# Side-chain swaps in a minibinder against an RCK C-terminal domain-containing protein

The target is an RCK C-terminal domain-containing protein from Mycobacteriales.

Target sequence: MVGSTGVVTLAIAGGDGIGEVELALAGGTERYLARSADPIEVDATVLVIGVEPGRIVDVERWLPLPG

Starting minibinder: SNNSIVINTKRDRRMARIYFRMLRRRLNDFAREVLRKGEVTERDVEDIIDELYRMVDEMPEQFQEALRAFVQIFVEQLHELVEAFLQ

A model of the two together, with the target as the first chain:
């Protein structure tokens, strides 16, 4: 699960805020609760960098290259 | 399989984010340089990929699998960038 990519489906406010992502996994896409240090808007691409108890993934924004 | 290799502590997640951001910053700097020059070569792409993997190799082992997966995503983006310039 760490190293999986996905898309934000419910905005992540940052800090303790819980949002939602849809991850691309071997069996297809699945939705997980998500947290991040920084705010991440809906439709942004993210990378899973950690897993918390309670089926929550910690994600980081994956931005397209500048330009 | 060894299920104990999981990045799930608060400290581990913070550290993983720091290393992820180091890699992202280096890639973004490369992309800005490409945009400034208006050109990129296959050698330039090979060099940045090699540099990113070397950076991961120097990072703590517990993060390396996740960070290599991240670099693979970078490689896909870099190939798209190069294709745009070869048109």

All structures and binding effects here are computed predictions, not measurements.

## Trial 1: I73N

The first swap replaces Ile73, in the binder's third helix, with a polar asparagine. The parent, here the starting design, cannot be placed reliably on the target, so we cannot say what the isoleucine touches. The swap is predicted to impair binding. The variant's placement is uncertain too, and although losing hydrophobic surface could matter, there are no contacts to show it.

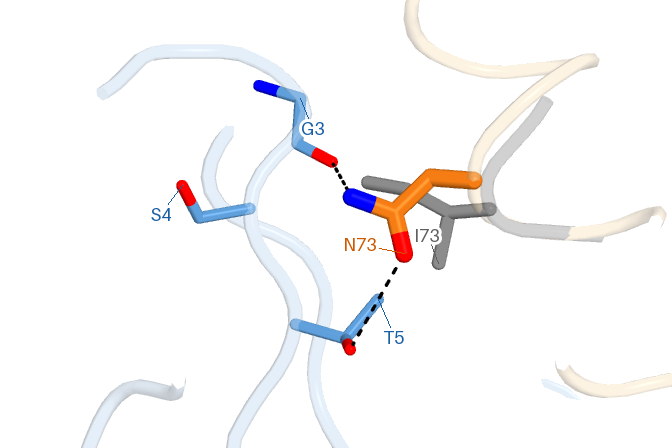
I73N near target Gly3, Ser4 and Thr5, with the parent laid onto the variant's pose, the old side chain in gray, the new one in orange and target residues in blue. In every panel, a dashed line is a polar contact in that particular model; some don't hold up in repeat predictions, and the text doesn't count them.

## Trial 2: R21H

Arg21, in the binder's first helix and without assignable partners, becomes histidine. This variant is expected to be a weaker binder than the parent. It has no dependable pose either. Histidine is shorter and mostly neutral, so lost reach or charge is a possible cause.

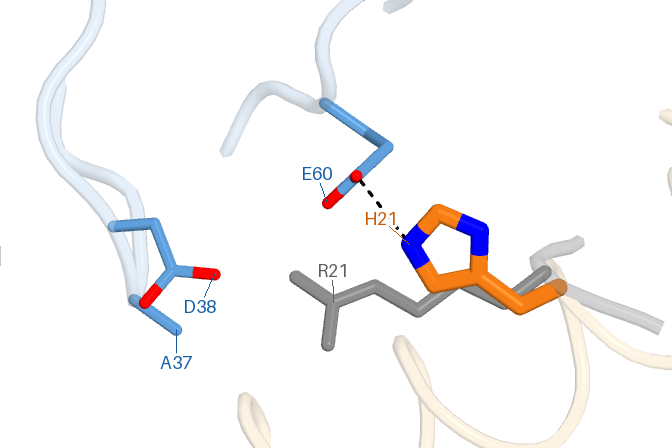
R21H, shown with target Ala37, Asp38 and Glu60.

## Trial 3: I73P

Back in the third helix, binder Ile73, whose contacts are undefined, changes to proline. The change is predicted to diminish binding, and the complex stays unresolved. Proline lacks the amide hydrogen that a helix uses for its backbone hydrogen bonds, so it may disturb the binder's own structure.

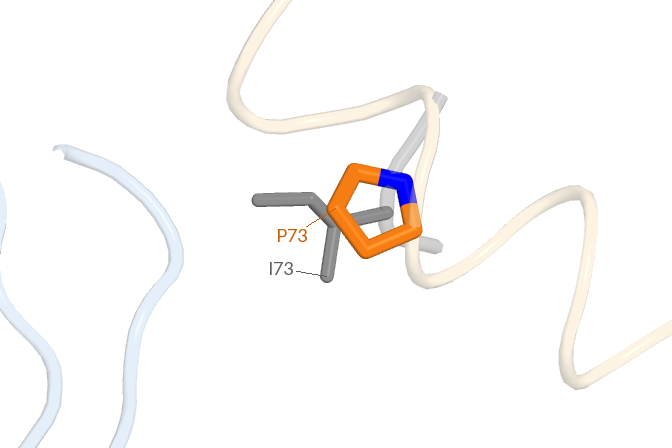
I73P with the parent laid onto the variant's pose and no target residue near enough to draw.

## Trial 4: R13K

Lysine takes the place of Arg13 in the binder's first helix, keeping the positive charge at a site with no established partners. The result is expected to be a weaker binder. Arginine's broad guanidinium group may offer something that an amine cannot, but with neither design reliably docked, that remains a guess.

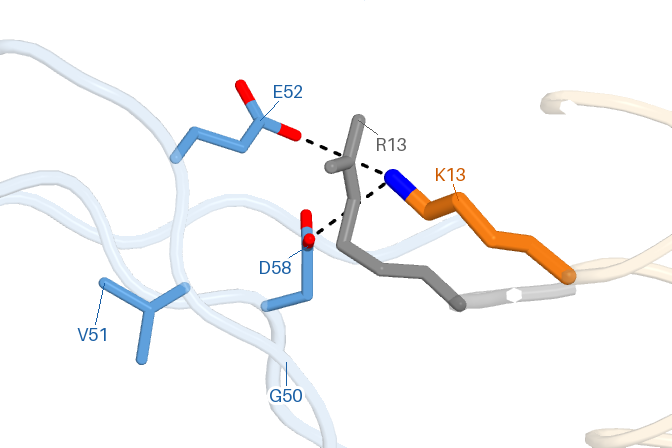
R13K beside target Gly50, Val51, Glu52 and Asp58.

## Trial 5: R21K

The same charge-preserving swap is made at binder Arg21, whose partners in the parent are unknown. Lysine is predicted to impair binding, again without a trustworthy pose. Taken with the histidine result, this suggests that arginine's length or shape matters here, beyond any role for its charge.

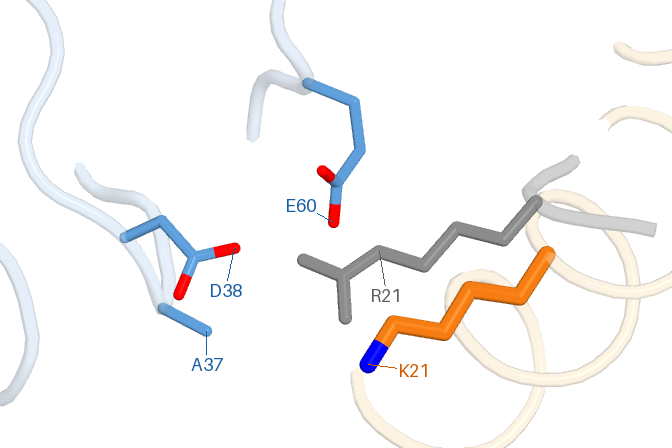
R21K with target Ala37, Asp38 and Glu60 nearby.

## Trial 6: Q77L

Gln77, in the binder's third helix, becomes leucine, which is similar in size but nonpolar. What the glutamine touches in this parent is unclear. The swap is predicted to diminish binding, so the starting design remains the parent. The amide may be useful, though the variant's position is too uncertain to reveal how.

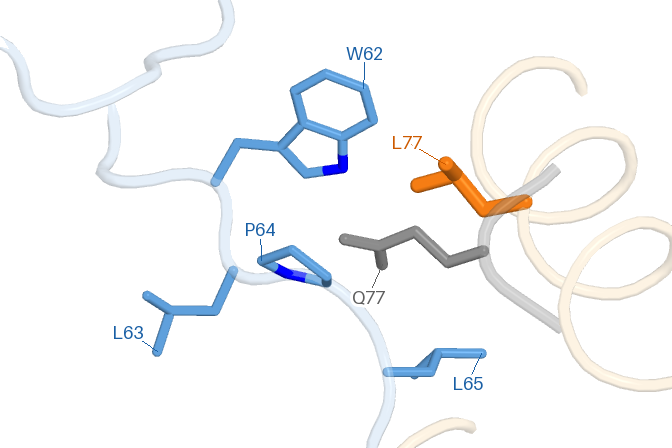
Q77L alongside target Trp62, Leu63, Pro64 and Leu65.

## Trial 7: A69L

Ala69, another third-helix residue of the binder with no defined contacts, grows into a leucine. This is predicted to boost binding greatly, and the A69L variant becomes the parent.

The binder now takes up a well-defined position, with Leu69 resting against Val2 in a loop at the start of the target chain. Leucine probably reaches a hydrophobic surface that alanine's methyl group cannot, while remaining comfortable in a helix. That added packing may be enough to settle the whole interface.

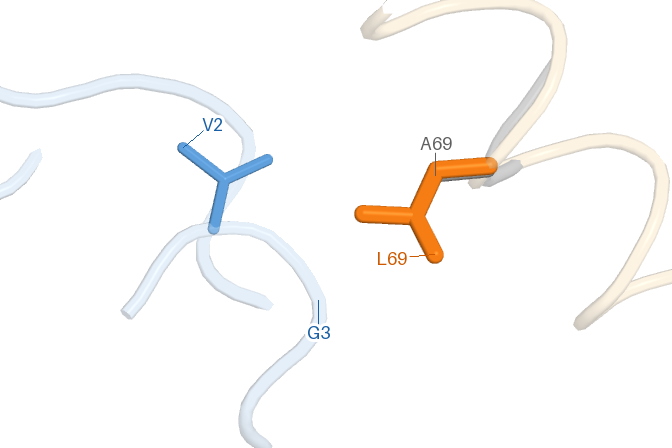
A69L near target Val2 and Gly3, with the earlier binder laid onto the variant's pose.

## Trial 8: F70M

In the new parent, the neighbouring Phe70 lies against target Val2 and the strand residue Ile49. Swapping it for methionine gives what is expected to be a much weaker binder, and the model no longer settles on a placement. Methionine is hydrophobic but slender and flexible, so the site seems to need the shape of the ring as well as its nonpolar character.

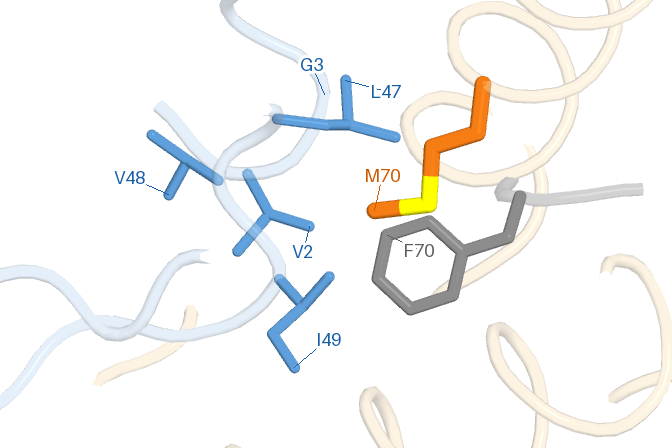
F70M among target Val2, Gly3, Leu47, Val48 and Ile49.

## Trial 9: Q77I

Isoleucine replaces binder Gln77, which in this parent contacts target Trp62 and Leu65 and hydrogen-bonds to the backbone of target Leu63. The swap is predicted to impair binding severely, leaving no reliable pose.

Neither isoleucine nor the leucine tried earlier can make a side-chain hydrogen bond. Both results fit the idea that the target's backbone needs a polar partner here, despite the hydrophobic side chains around it.

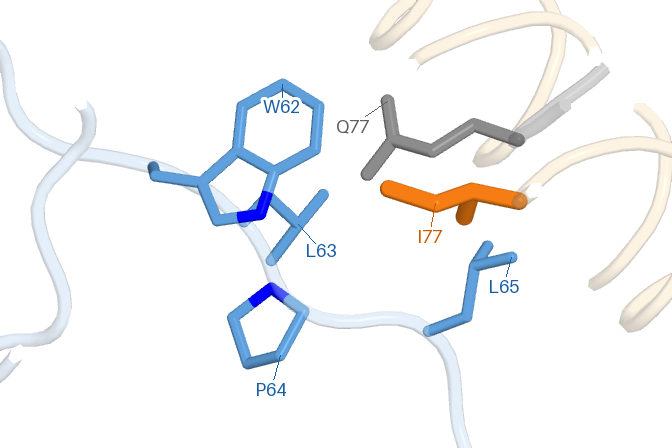
Q77I next to the target stretch from Trp62 to Leu65.

## Trial 10: F70E

Binder Phe70 trades the ring that meets target Val2 and Ile49 for a glutamate side chain. This is predicted to diminish binding sharply. The new contacts cannot be read with any confidence, but a carboxylate would probably pay heavily for shedding water against two aliphatic side chains.

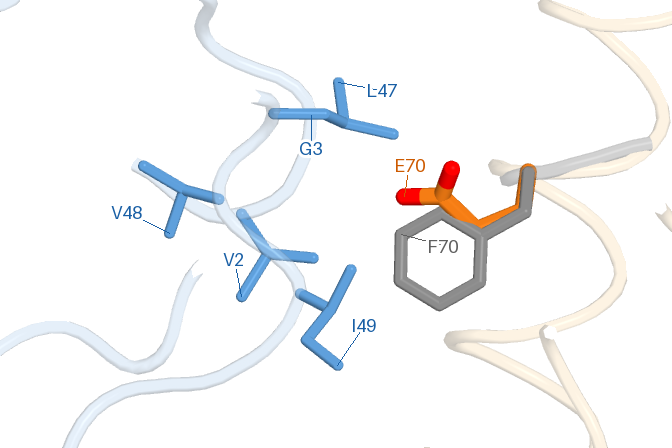
F70E laid onto the parent's pose, with target Val2, Gly3, Leu47, Val48 and Ile49.

## Trial 11: R24K

Arg24, in the binder's first helix, leans on target Trp62 and donates a hydrogen bond to the backbone of target Leu63. With lysine in its place, the design is expected to be a far weaker binder.

Lys24 still touches Trp62, and binder Ala31 gains a contact with target Leu65, but the hydrogen bond is gone. Since the charge is unchanged, the likely cause is the loss of the guanidinium's reach and geometry toward that backbone carbonyl.

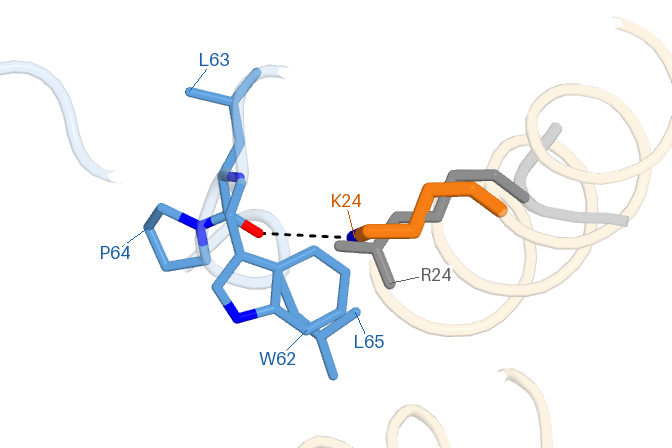
R24K with target Trp62, Leu63, Pro64 and Leu65.

## Trial 12: F70R

Arginine now stands in for binder Phe70, the partner of target Val2 and Ile49. The swap is predicted to impair binding heavily, and the docking becomes uncertain. Arginine has a flat end and an aliphatic stem, but its charge presumably makes it a poor substitute for a phenyl ring on this nonpolar patch.

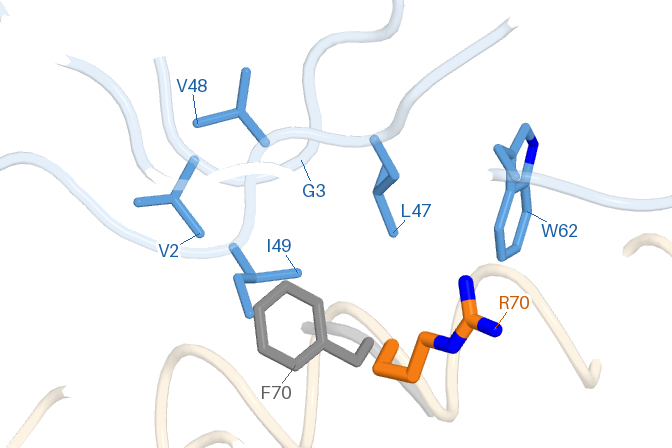
F70R laid onto the parent's pose, with target residues including Val2, Leu47, Ile49 and Trp62.

## Trial 13: F70Y

Tyrosine at binder position 70 keeps the ring that contacts target Val2 and Ile49 and adds only a hydroxyl. The variant is expected to be a much weaker binder, with no secure placement on the target.

The hydroxyl may lack either room or a hydrogen-bonding partner. Together with methionine, glutamate and arginine, it points to a site closely matched to phenylalanine in both shape and polarity.

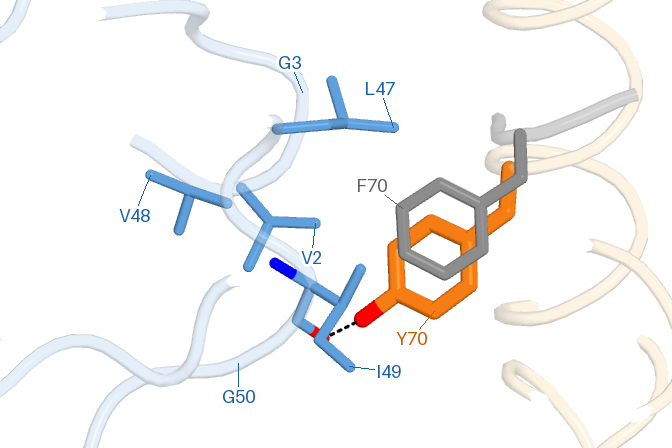
F70Y near target Val2, Gly3 and the stretch from Leu47 to Gly50.

## Trial 14: N28D

Asn28, in the binder's first helix, sits against target Pro66 and is changed to aspartate, its negatively charged counterpart. The swap is predicted to diminish binding.

Asp28 keeps the proline contact. Elsewhere, binder Arg24 gains a hydrogen bond to the backbone of target Pro64 but leaves target Trp62, and binder Phe70 picks up target Leu47. The new carboxylate, a helical turn from Arg24, may draw the arginine away from a more useful position.

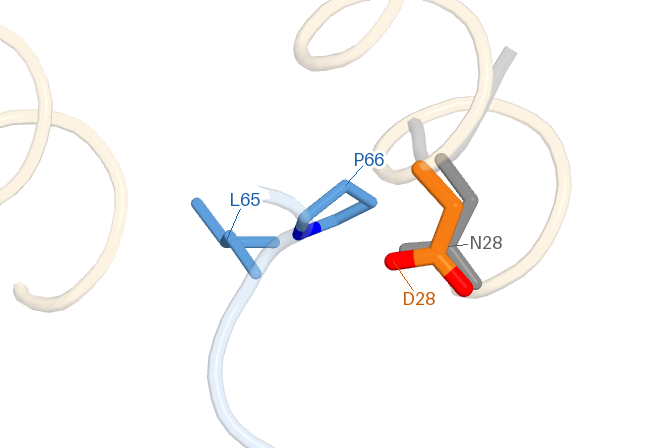
N28D beside target Leu65 and Pro66.

## Trial 15: L27Q

Glutamine replaces Leu27, which extends from the binder's first helix to target Leu65. This is predicted to impair binding greatly, and the variant has no clear binding mode. A leucine pair buries nonpolar surface well, and an amide there probably loosens the hold on the target's terminal loop.

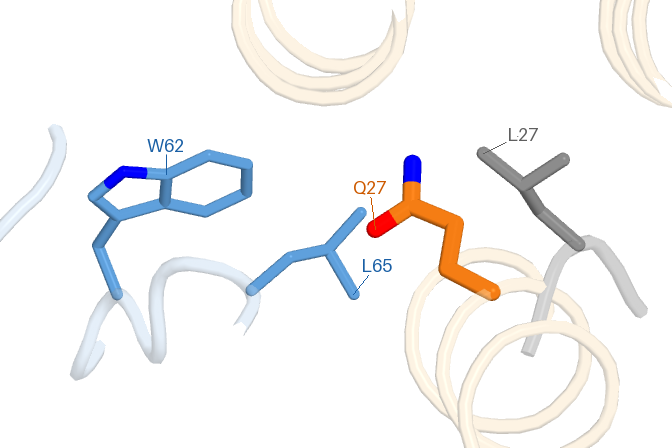
L27Q shown with target Trp62 and Leu65.

## Trial 16: I73A

Binder Ile73, which in the current parent spans target Gly3 and Trp62, is trimmed to alanine. The trimmed design is expected to be a weaker binder.

Ala73 retains Trp62 but no longer reaches Gly3. Binder Arg24 again exchanges its Trp62 contact for a hydrogen bond to the backbone of target Pro64, while binder Arg13 gains packing against target Asp58. Lost hydrophobic bulk is the likely cost, which would also fit the earlier asparagine and proline results.

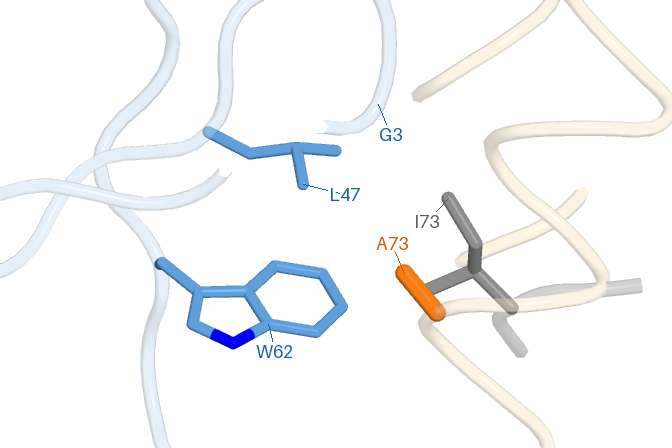
I73A with target Gly3, Leu47 and Trp62.

## Trial 17: L35Y

Leu35, late in the binder's first helix, contacts Pro66 and Gly67 at the end of the target chain. A swap to tyrosine is predicted to leave binding essentially unchanged, and the parent keeps its leucine. Tyr35 meets the same residues, which suggests that this edge of the interface has room for a ring but little extra to offer it.

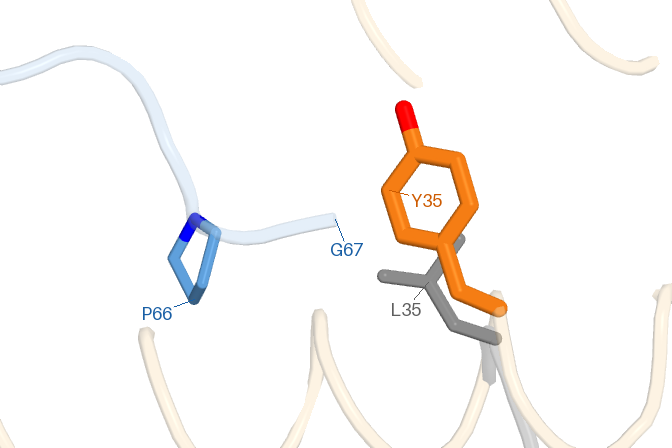
L35Y next to target Pro66 and Gly67.

## Trial 18: L81W

Leu81, in the binder's third helix, touches target Leu65 and is enlarged to tryptophan. The swap is predicted to improve binding and is carried forward.

Trp81 preserves the Leu65 contact and adds a hydrogen bond to the backbone of target Pro66. The indole probably suits this spot because it combines a broad nonpolar face with an NH donor, which leucine lacks.

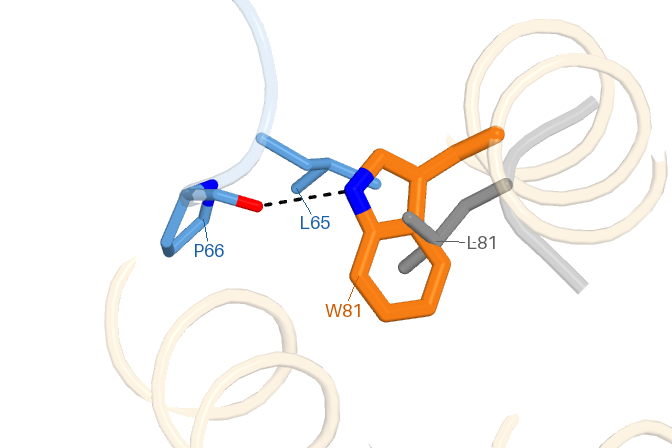
L81W alongside target Leu65 and Pro66.

## The design with A69L and L81W

The best design of the series carries A69L and L81W. It has a confidently modelled interface and is expected to be a far stronger binder than the starting design.

Final sequence: SNNSIVINTKRDRRMARIYFRMLRRRLNDFAREVLRKGEVTERDVEDIIDELYRMVDEMPEQFQEALRLFVQIFVEQLHEWVEAFLQ

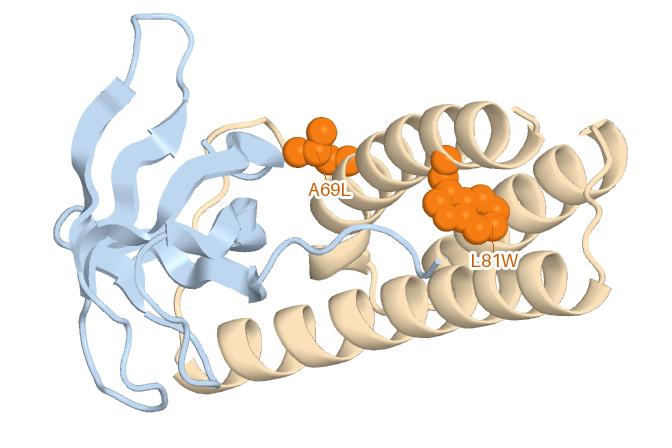
The whole final complex, with the target in pale blue, the binder in pale orange and the side chains changed by A69L and L81W as orange spheres.

## What this target wants from a binder

The predictions favor close hydrophobic packing by the binder's third helix on target Val2, Gly3, Ile49 and Trp62. That means leucine rather than alanine at binder position 69, phenylalanine at 70 and a bulky nonpolar residue such as isoleucine at 73. Position 70 looks especially strict, since even methionine and tyrosine are predicted to be very costly.

Along the target's terminal loop, from Trp62 to Gly67, the models favor covering the side chains while hydrogen-bonding to the backbone. Binder Leu27, Phe74 and Leu78 supply nonpolar cover, Arg24 and Gln77 bond to target Leu63, and Trp81 both covers target Leu65 and bonds to target Pro66. Binder position 35 accepts leucine or tyrosine about equally.

The target's acidic residues meet basic ones on the binder's first helix. In the final model, binder Lys10 pairs with target Asp16, Arg13 with Glu52 and Asp58, Arg17 with Glu60, and Arg21 with Asp38 and Glu60. Nearby, binder Phe20 covers target Leu47 and Ile49. Arginine is preferred at 13 and 21, though those comparisons come from uncertain poses, and the roles of binder positions 10, 17, 20, 74 and 78 rest on modelled contacts alone.

The predictions argue against polar or charged residues at binder positions 27, 70 and 73, proline at 73, aspartate at 28 and aliphatic replacements for Gln77. They also disfavor lysine as a stand-in for arginine at 13, 21 and 24, where keeping the charge does not appear to be enough.